# Mutating an antibody against thiamine biosynthesis protein S

The target is thiamine biosynthesis protein S from Chrysochromulina, or possibly one domain of it.

Target sequence: MQKQLKILKINGFKCFFQEPFSVLELTNYMGFNKNVIVVDYNGYILEVTSWPKTFLKHNDCLEILSMAGGG

The site combines a strand running from Phe13 to Phe17, the loop from Gln18 to Phe21, a helix bearing Glu25, Tyr29 and Met30, and the N-terminal stretch around Leu5. The binder is an antibody Fv.

Starting sequences: VH: EVQLVESGGGLVQPGGSLRLSCAASGFTFRVYFMHWVRQAPGKGLEWVAYIKLSSGYPSYADSVKGRFTISADTSKNTAYLQMNSLRAEDTAVYYCARDALLRDGDVYYLNLGFLAYWGQGTLVTVSS VL: DIQMTQSPSSLSASVGDRVTITCRASQSIDNLLAWYQQKPGKAPKLLIYSTSNLQSGVPSRFSGSRSGTDFTLTISSLQPEDFATYYCQQAYSTPYTFGQGTKVEIK

Modelled complex:
Amino acid sequence: MQKQLKILKINGFKCFFQEPFSVLELTNYMGFNKNVIVVDYNGYILEVTSWPKTFLKHNDCLEILSMAGGG
Amino acid sequence: EVQLVESGGGLVQPGGSLRLSCAASGFTFRVYFMHWVRQAPGKGLEWVAYIKLSSGYPSYADSVKGRFTISADTSKNTAYLQMNSLRAEDTAVYYCARDALLRDGDVYYLNLGFLAYWGQGTLVTVSS
Amino acid sequence: DIQMTQSPSSLSASVGDRVTITCRASQSIDNLLAWYQQKPGKAPKLLIYSTSNLQSGVPSRFSGSRSGTDFTLTISSLQPEDFATYYCQQAYSTPYTFGQGTKVEIK
């Protein structure tokens, strides 16, 4: 059974992955503070309640925007 | 810093059971996959199992399916390997290891089975 | 399962030598191959991930390459701390499998 290597873009950077990730799992994995970010999923703002149920697909584009100022 | 510390190794008779622990610190535990990899004395490396810590979903090598169970207690930041029906060929140093988000320039590698962090290992000896 | 055939099983070399270790996958694994270094009594250490990318802190004398299903680890000028056993590992599918290892010894 052949797995497919998948590609997505996060803030313009190419990301390789194989196993399905939800948007919630991805934000956790990358270490974002969920309370201070906005996720643009393929051109649409994705509500936080949808993050656990939205699974990344090949060629998806995410823009992750911080609502908090610098440190 | 990321730290993984295995414990629970020892001498056990064939057919016996043993539970290994992997205590983790220095990172957000639930975010990653935790792996067990073993190495028989004088031999190479053999992947044993992983657990997706966010969901508890496990995967096993064929050599241990039905005998070993990987689990985790996220409240204790600890993964476990329950080993039952032990055989002489299970004699090995058992390492826990964690994946990493890896980056090379503008490219990220997400959860692709590359084992960036390893514990010190714990020895399991199965002998009569 | 994907078999990883590593060669040679051992080699002897002098400080300053160029060392090449090969690993062949039994099927296509894309670029999903890692190289590890292991010294006696120590855990393996990730050197290279995804064929050619150096892990943080790994000296630039280490490099990796691929031709089809053949993968190569090269040490351009062997140093005293490089005497160790090297393993390849495919990360394409479970069970993740390792090559048999290549022991690099002082000549």

All structures and binding effects here are computed, not measured. Numbering is sequential along each chain, and residues with no chain label belong to the target. Each round mutates the parent sequence, meaning the best design so far.

Round 1. If the binder is given isoleucine in place of heavy-chain Tyr32, lysine in place of heavy-chain Ser54 and methionine in place of heavy-chain Leu112, it is predicted to bind worse. The original residues respectively touch Tyr29, hydrogen-bond to Glu25 and nestle among Leu5, Phe16, Phe17 and Gln18. The mutant cannot be placed reliably on the target, so the cause stays open.

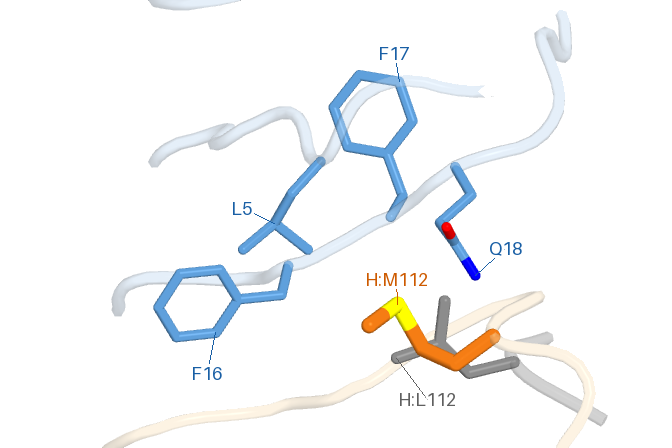
Methionine in place of heavy-chain Leu112, with target Leu5, Phe16, Phe17 and Gln18; the old side chain is gray, the new one orange and the target's residues blue. These views use one predicted model apiece and draw its polar contacts as dashes; some don't hold up in repeat predictions, and the text doesn't count them.

Round 2. With glutamate in place of both heavy-chain Arg103 and heavy-chain Asp106, and tryptophan in place of heavy-chain Leu110, predicted binding goes down. The arginine has no lasting contact, the aspartate meets Phe13 and Lys14, and the leucine lies among Cys15, Phe17, Phe21 and Tyr29. Tryptophan may overfill that hydrophobic space, but no dependable structure emerges to show it.

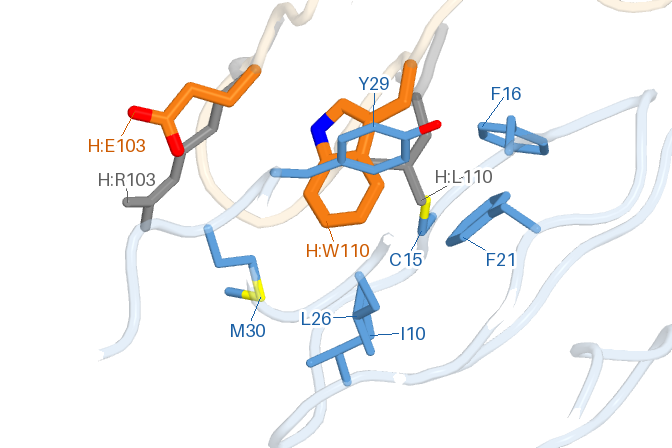
Tryptophan in place of heavy-chain Leu110 and glutamate in place of heavy-chain Arg103, with target residues including Cys15, Phe21 and Tyr29.

Round 3. Our calculations indicate that threonine in place of heavy-chain Asp99, phenylalanine in place of heavy-chain Leu112 and asparagine in place of light-chain Tyr92 together disfavor complex formation. The aspartate hydrogen-bonds to Tyr29, the leucine lies against Leu5 and the strand, and the tyrosine hydrogen-bonds to Gln2, Lys3 and Gln18. The mutant's placement is too uncertain to show which contacts survive.

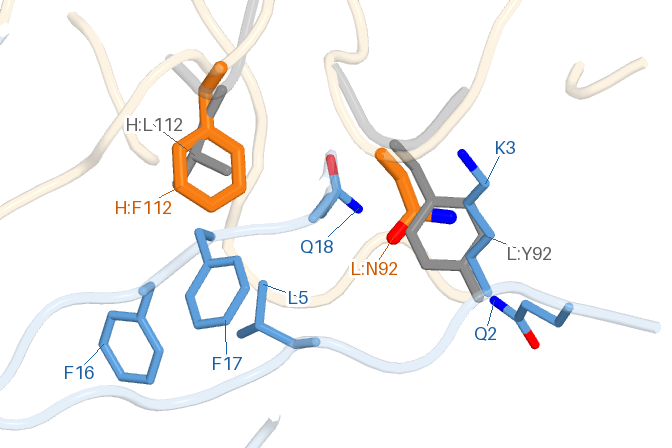
Phenylalanine in place of heavy-chain Leu112 and asparagine in place of light-chain Tyr92, with target residues including Gln2, Leu5 and Phe16.

Round 4. Given only glutamine in place of light-chain Tyr92, the binder is expected to bind worse. Glutamine still touches Gln2 and pairs with the Lys3 backbone, but the hydrogen bonds to Gln2 and Gln18 disappear. Heavy-chain Lys52 also shifts its salt bridge from Glu25 to Glu19, suggesting a wider rearrangement. The starting design remains the parent sequence.

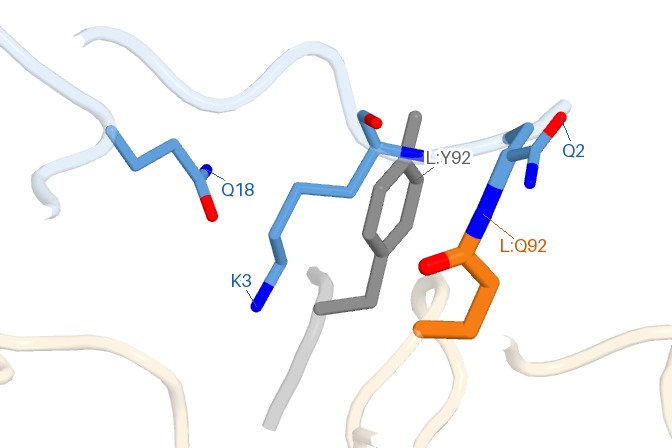
Glutamine in place of light-chain Tyr92, with target Gln2, Lys3 and Gln18.

Round 5. With glycine in place of heavy-chain Asn111, predicted binding rises sharply. The asparagine's packing against Phe21 and Tyr29 goes, while the backbone hydrogen bond to Tyr29 stays. Neighboring heavy-chain Leu110 now reaches Leu26 and Met30. Glycine is small and flexible, so it may let the loop settle closer to the helix. This mutation is carried forward.

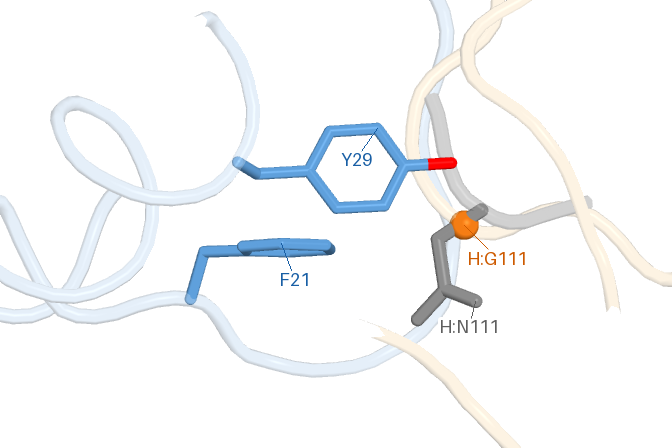
Glycine in place of heavy-chain Asn111, with target Phe21 and Tyr29.

Round 6. Calculations indicate that valine in place of heavy-chain Leu112 and isoleucine in place of light-chain Leu32 together favor complex formation. Both positions keep Leu5 and pick up Phe16, although valine gives up Phe17 and Gln18. These beta-branched side chains may fit that hydrophobic patch better, though neither can be credited alone. Both join the parent sequence.

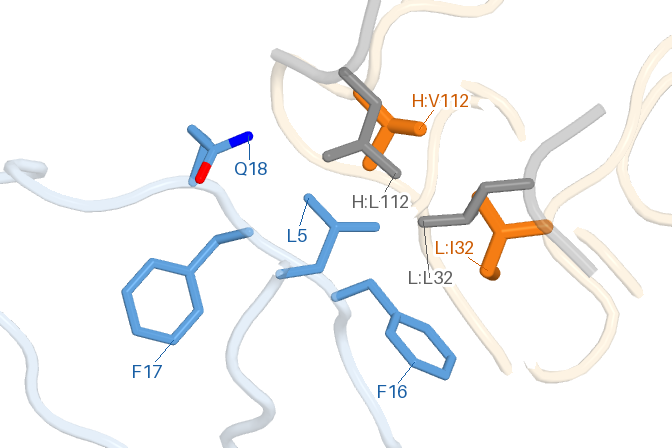
Valine in place of heavy-chain Leu112 and isoleucine in place of light-chain Leu32, with target Leu5, Phe16, Phe17 and Gln18.

Round 7. If the binder receives arginine in place of heavy-chain Ser54 and leucine in place of heavy-chain Tyr109, it is predicted to bind far worse. The serine hydrogen-bonds to Glu25 and the tyrosine rests on Phe16. Crowding near Glu25 or lost aromatic packing could be responsible, but there is no trustworthy mutant structure to consult.

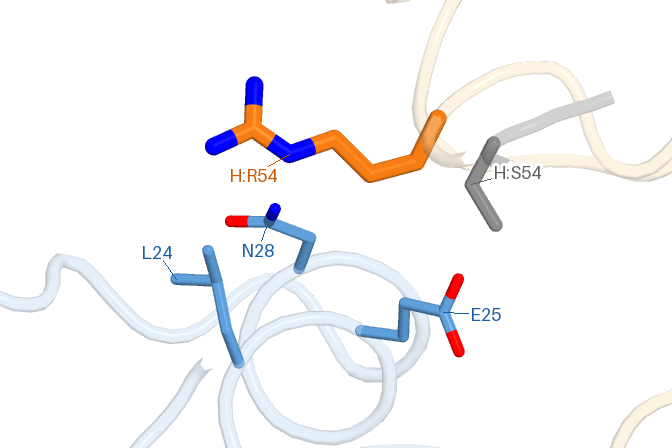
Arginine in place of heavy-chain Ser54, with target Leu24, Glu25 and Asn28.

Round 8. With isoleucine in place of heavy-chain Met34, glutamate in place of heavy-chain Asp106 and leucine in place of light-chain Ile32, computed binding drops steeply. The first position has no stable target contact either way, and glutamate keeps the aspartate's contacts. The restored leucine loses Phe16, while heavy-chain Leu101 loses its backbone hydrogen bond to Tyr29. Either loss may contribute.

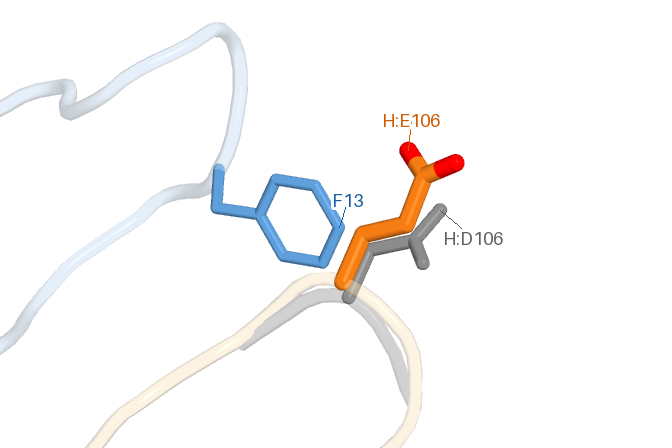
Glutamate in place of heavy-chain Asp106, with target Phe13.

Round 9. Our calculations show leucine in place of light-chain Tyr92 to be roughly neutral toward complex formation. In this parent sequence the tyrosine hydrogen-bonds to Gln4. Leucine forfeits that bond but still touches Gln4 and pairs with the Leu5 backbone, so the hydroxyl seems dispensable here. The tyrosine is retained.

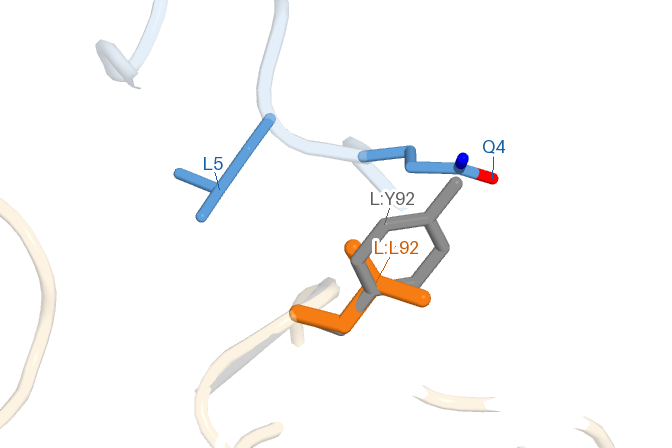
Leucine in place of light-chain Tyr92, with target Gln4 and Leu5.

Round 10. Given methionine in place of heavy-chain Tyr32, serine in place of heavy-chain Asp106 and isoleucine in place of light-chain Tyr92, the binder is expected to bind much worse. Methionine only grazes Tyr29, where the ring made steady contact. Serine preserves the aspartate's contacts, and isoleucine trades Gln4 for packing against Leu5. Weaker packing at Tyr29 is a plausible cause, though not isolated.

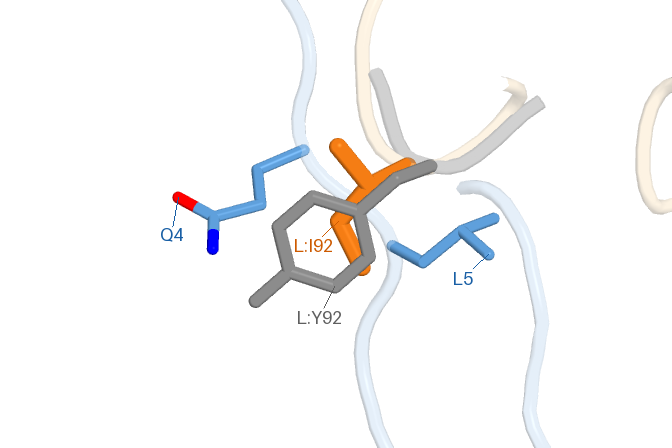
Isoleucine in place of light-chain Tyr92, with target Gln4 and Leu5.

Round 11. With leucine in place of heavy-chain Asp106, serine in place of heavy-chain Tyr108 and alanine in place of light-chain Ser93, predicted binding stays about level. Leucine keeps Phe13 but loses the backbone bond to Lys14, and alanine settles against Gln2 and Gln4. The new serine sheds the ring's contacts with Phe13 and Met30 yet still pairs with the Lys14 and Phe16 backbone, which may matter more. None is carried forward.

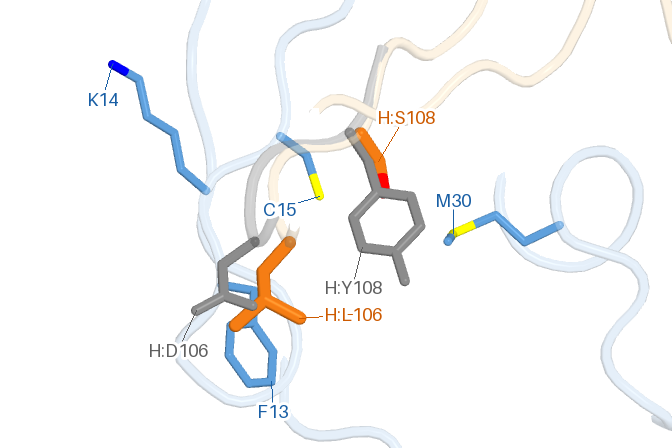
Serine in place of heavy-chain Tyr108 and leucine in place of heavy-chain Asp106, with target Phe13, Lys14, Cys15 and Met30.

Round 12. Calculations indicate that glutamate in place of heavy-chain Arg103 is about neutral toward complex formation. Neither residue holds a lasting target contact, which probably explains why the charge reversal is tolerated. The parent sequence keeps arginine.

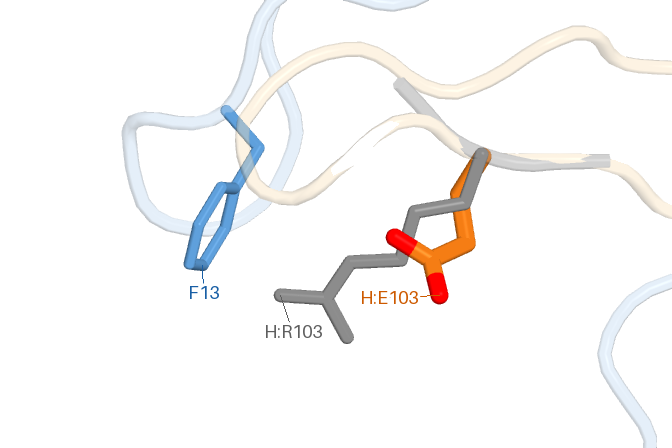
Glutamate in place of heavy-chain Arg103, with target Phe13.

Round 13. If the binder is given histidine in place of heavy-chain Lys52, tryptophan in place of heavy-chain Tyr109 and phenylalanine in place of heavy-chain Val112, it is predicted to bind far worse. Histidine loses the salt bridge to Glu25 and the hydrogen bond to the Pro20 backbone. Tryptophan stays on Phe16, and phenylalanine adds Phe17 and Gln18. The extra packing may not repay the lost polar bonds, which include one from heavy-chain Ala100 to Tyr29.

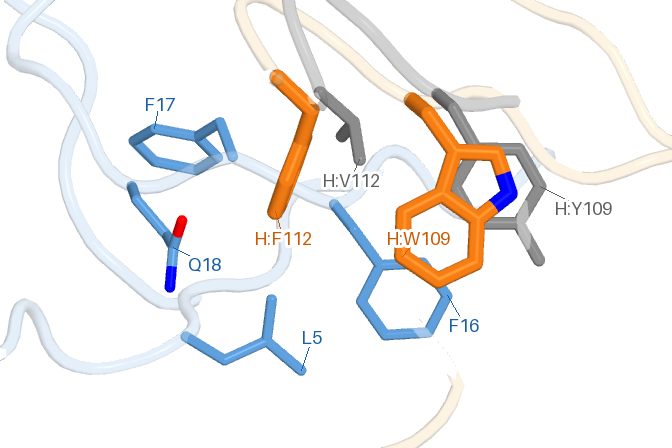
Phenylalanine in place of heavy-chain Val112 and tryptophan in place of heavy-chain Tyr109, with target Leu5, Phe16, Phe17 and Gln18.

Round 14. With arginine in place of heavy-chain Tyr57 and glutamate in place of heavy-chain Asp106, modelled binding goes down. The tyrosine hydrogen-bonds to Lys3 and leans on Pro20. Arginine instead forms a salt bridge with Glu19 but brings its positive charge near Lys3, where repulsion may offset the gain. Glutamate also slips off Phe13. The parent sequence stands.

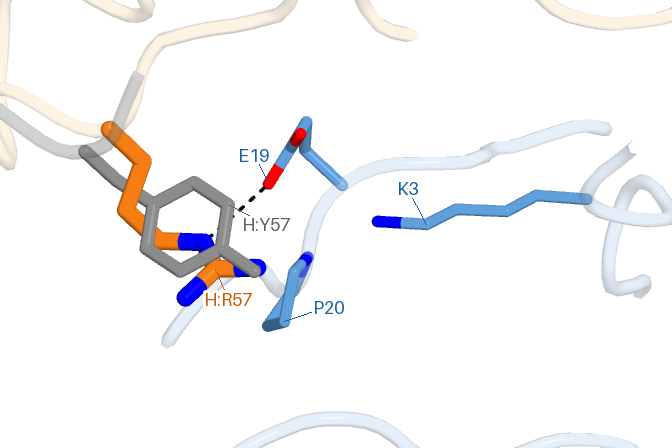
Arginine in place of heavy-chain Tyr57, with target Lys3, Glu19 and Pro20.

Round 15. Our calculations indicate that glycine in place of heavy-chain Ser54, leucine in place of heavy-chain Tyr108 and phenylalanine in place of light-chain Tyr96 together favor complex formation. The local contacts do not explain this: glycine and phenylalanine lose hydrogen bonds to Glu25 and Gln18 respectively, and leucine drops Phe13 and Met30 while keeping Cys15 and the backbone pairing. Heavy-chain Phe33 newly meets Gln18, Glu19 and Pro20, so the benefit may be indirect. All three mutations are kept.

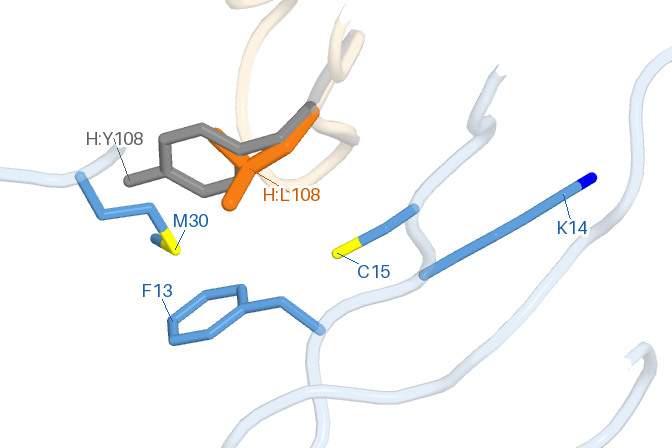
Leucine in place of heavy-chain Tyr108, with target Phe13, Lys14, Cys15 and Met30.

Round 16. Given tyrosine in place of heavy-chain Val31, tryptophan in place of light-chain Asp30 and asparagine in place of light-chain Ser93, the binder is expected to bind much as before. Tyrosine extends beyond Tyr29 to Glu25 and Asn28. Where the old light-chain residues only brush the target, tryptophan covers Ile7 and Phe16, and asparagine hydrogen-bonds to the Lys3 and Gln4 backbone. These added contacts bring no clear gain, and the mutations are not kept.

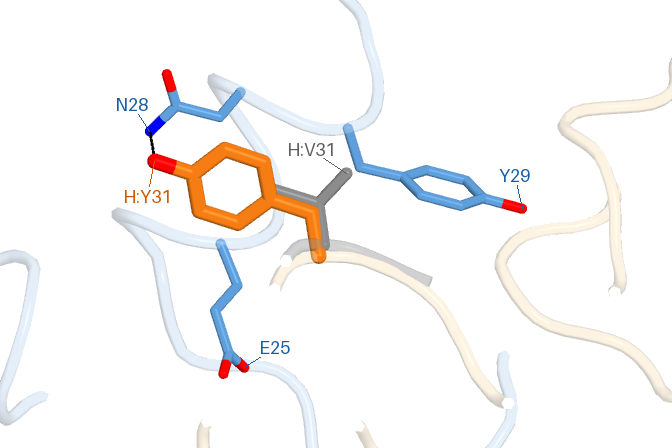
Tyrosine in place of heavy-chain Val31, with target Glu25, Asn28 and Tyr29.

The best design combines the mutations of rounds 5, 6 and 15. Its interface is modelled with confidence, and it is predicted to bind far better than the start.

Final sequences: VH: EVQLVESGGGLVQPGGSLRLSCAASGFTFRVYFMHWVRQAPGKGLEWVAYIKLGSGYPSYADSVKGRFTISADTSKNTAYLQMNSLRAEDTAVYYCARDALLRDGDVLYLGVGFLAYWGQGTLVTVSS VL: DIQMTQSPSSLSASVGDRVTITCRASQSIDNILAWYQQKPGKAPKLLIYSTSNLQSGVPSRFSGSRSGTDFTLTISSLQPEDFATYYCQQAYSTPFTFGQGTKVEIK

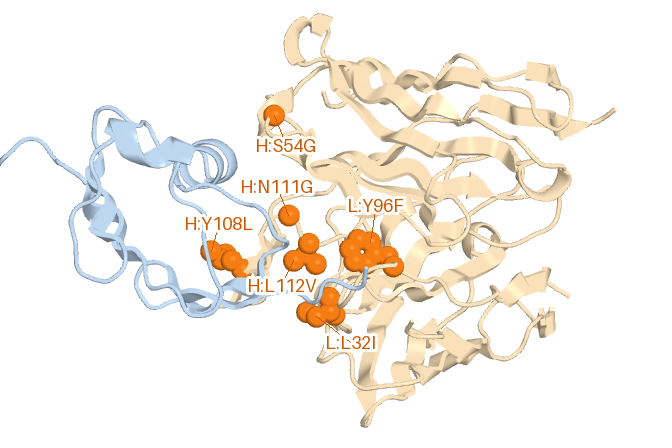
The whole final complex, with the target pale blue, the binder pale orange and side chains that differ from the start as orange spheres.

The predictions favor a heavy-chain CDR3 loop that pairs its backbone with the target strand through heavy-chain Leu108 and Leu110. The first position appears not to need a ring, while the second sets a medium-sized hydrophobic side chain among Cys15, Phe17, Phe21 and Tyr29. Glycine at heavy-chain position 111 is the clearest single gain. Valine at heavy-chain position 112 and isoleucine at light-chain position 32 are favored as a pair against Leu5 and Phe16.

Around this core, the favored design keeps the aromatic rings of heavy-chain Tyr32 on Tyr29, heavy-chain Tyr109 on Phe16 and heavy-chain Phe33 on the loop from Gln18 to Phe21. Its polar anchors include heavy-chain Asp99 at Tyr29 and positively charged heavy-chain Lys52 at Glu25, while light-chain position 92 accepts tyrosine or leucine. Glutamine there is disfavored, at least in the starting design. More tentatively, since these mutations come in groups, the predictions advise against long positive side chains at heavy-chain positions 54 and 57, bulky aromatics at heavy-chain positions 110 and 112, and removing the ring at heavy-chain position 32.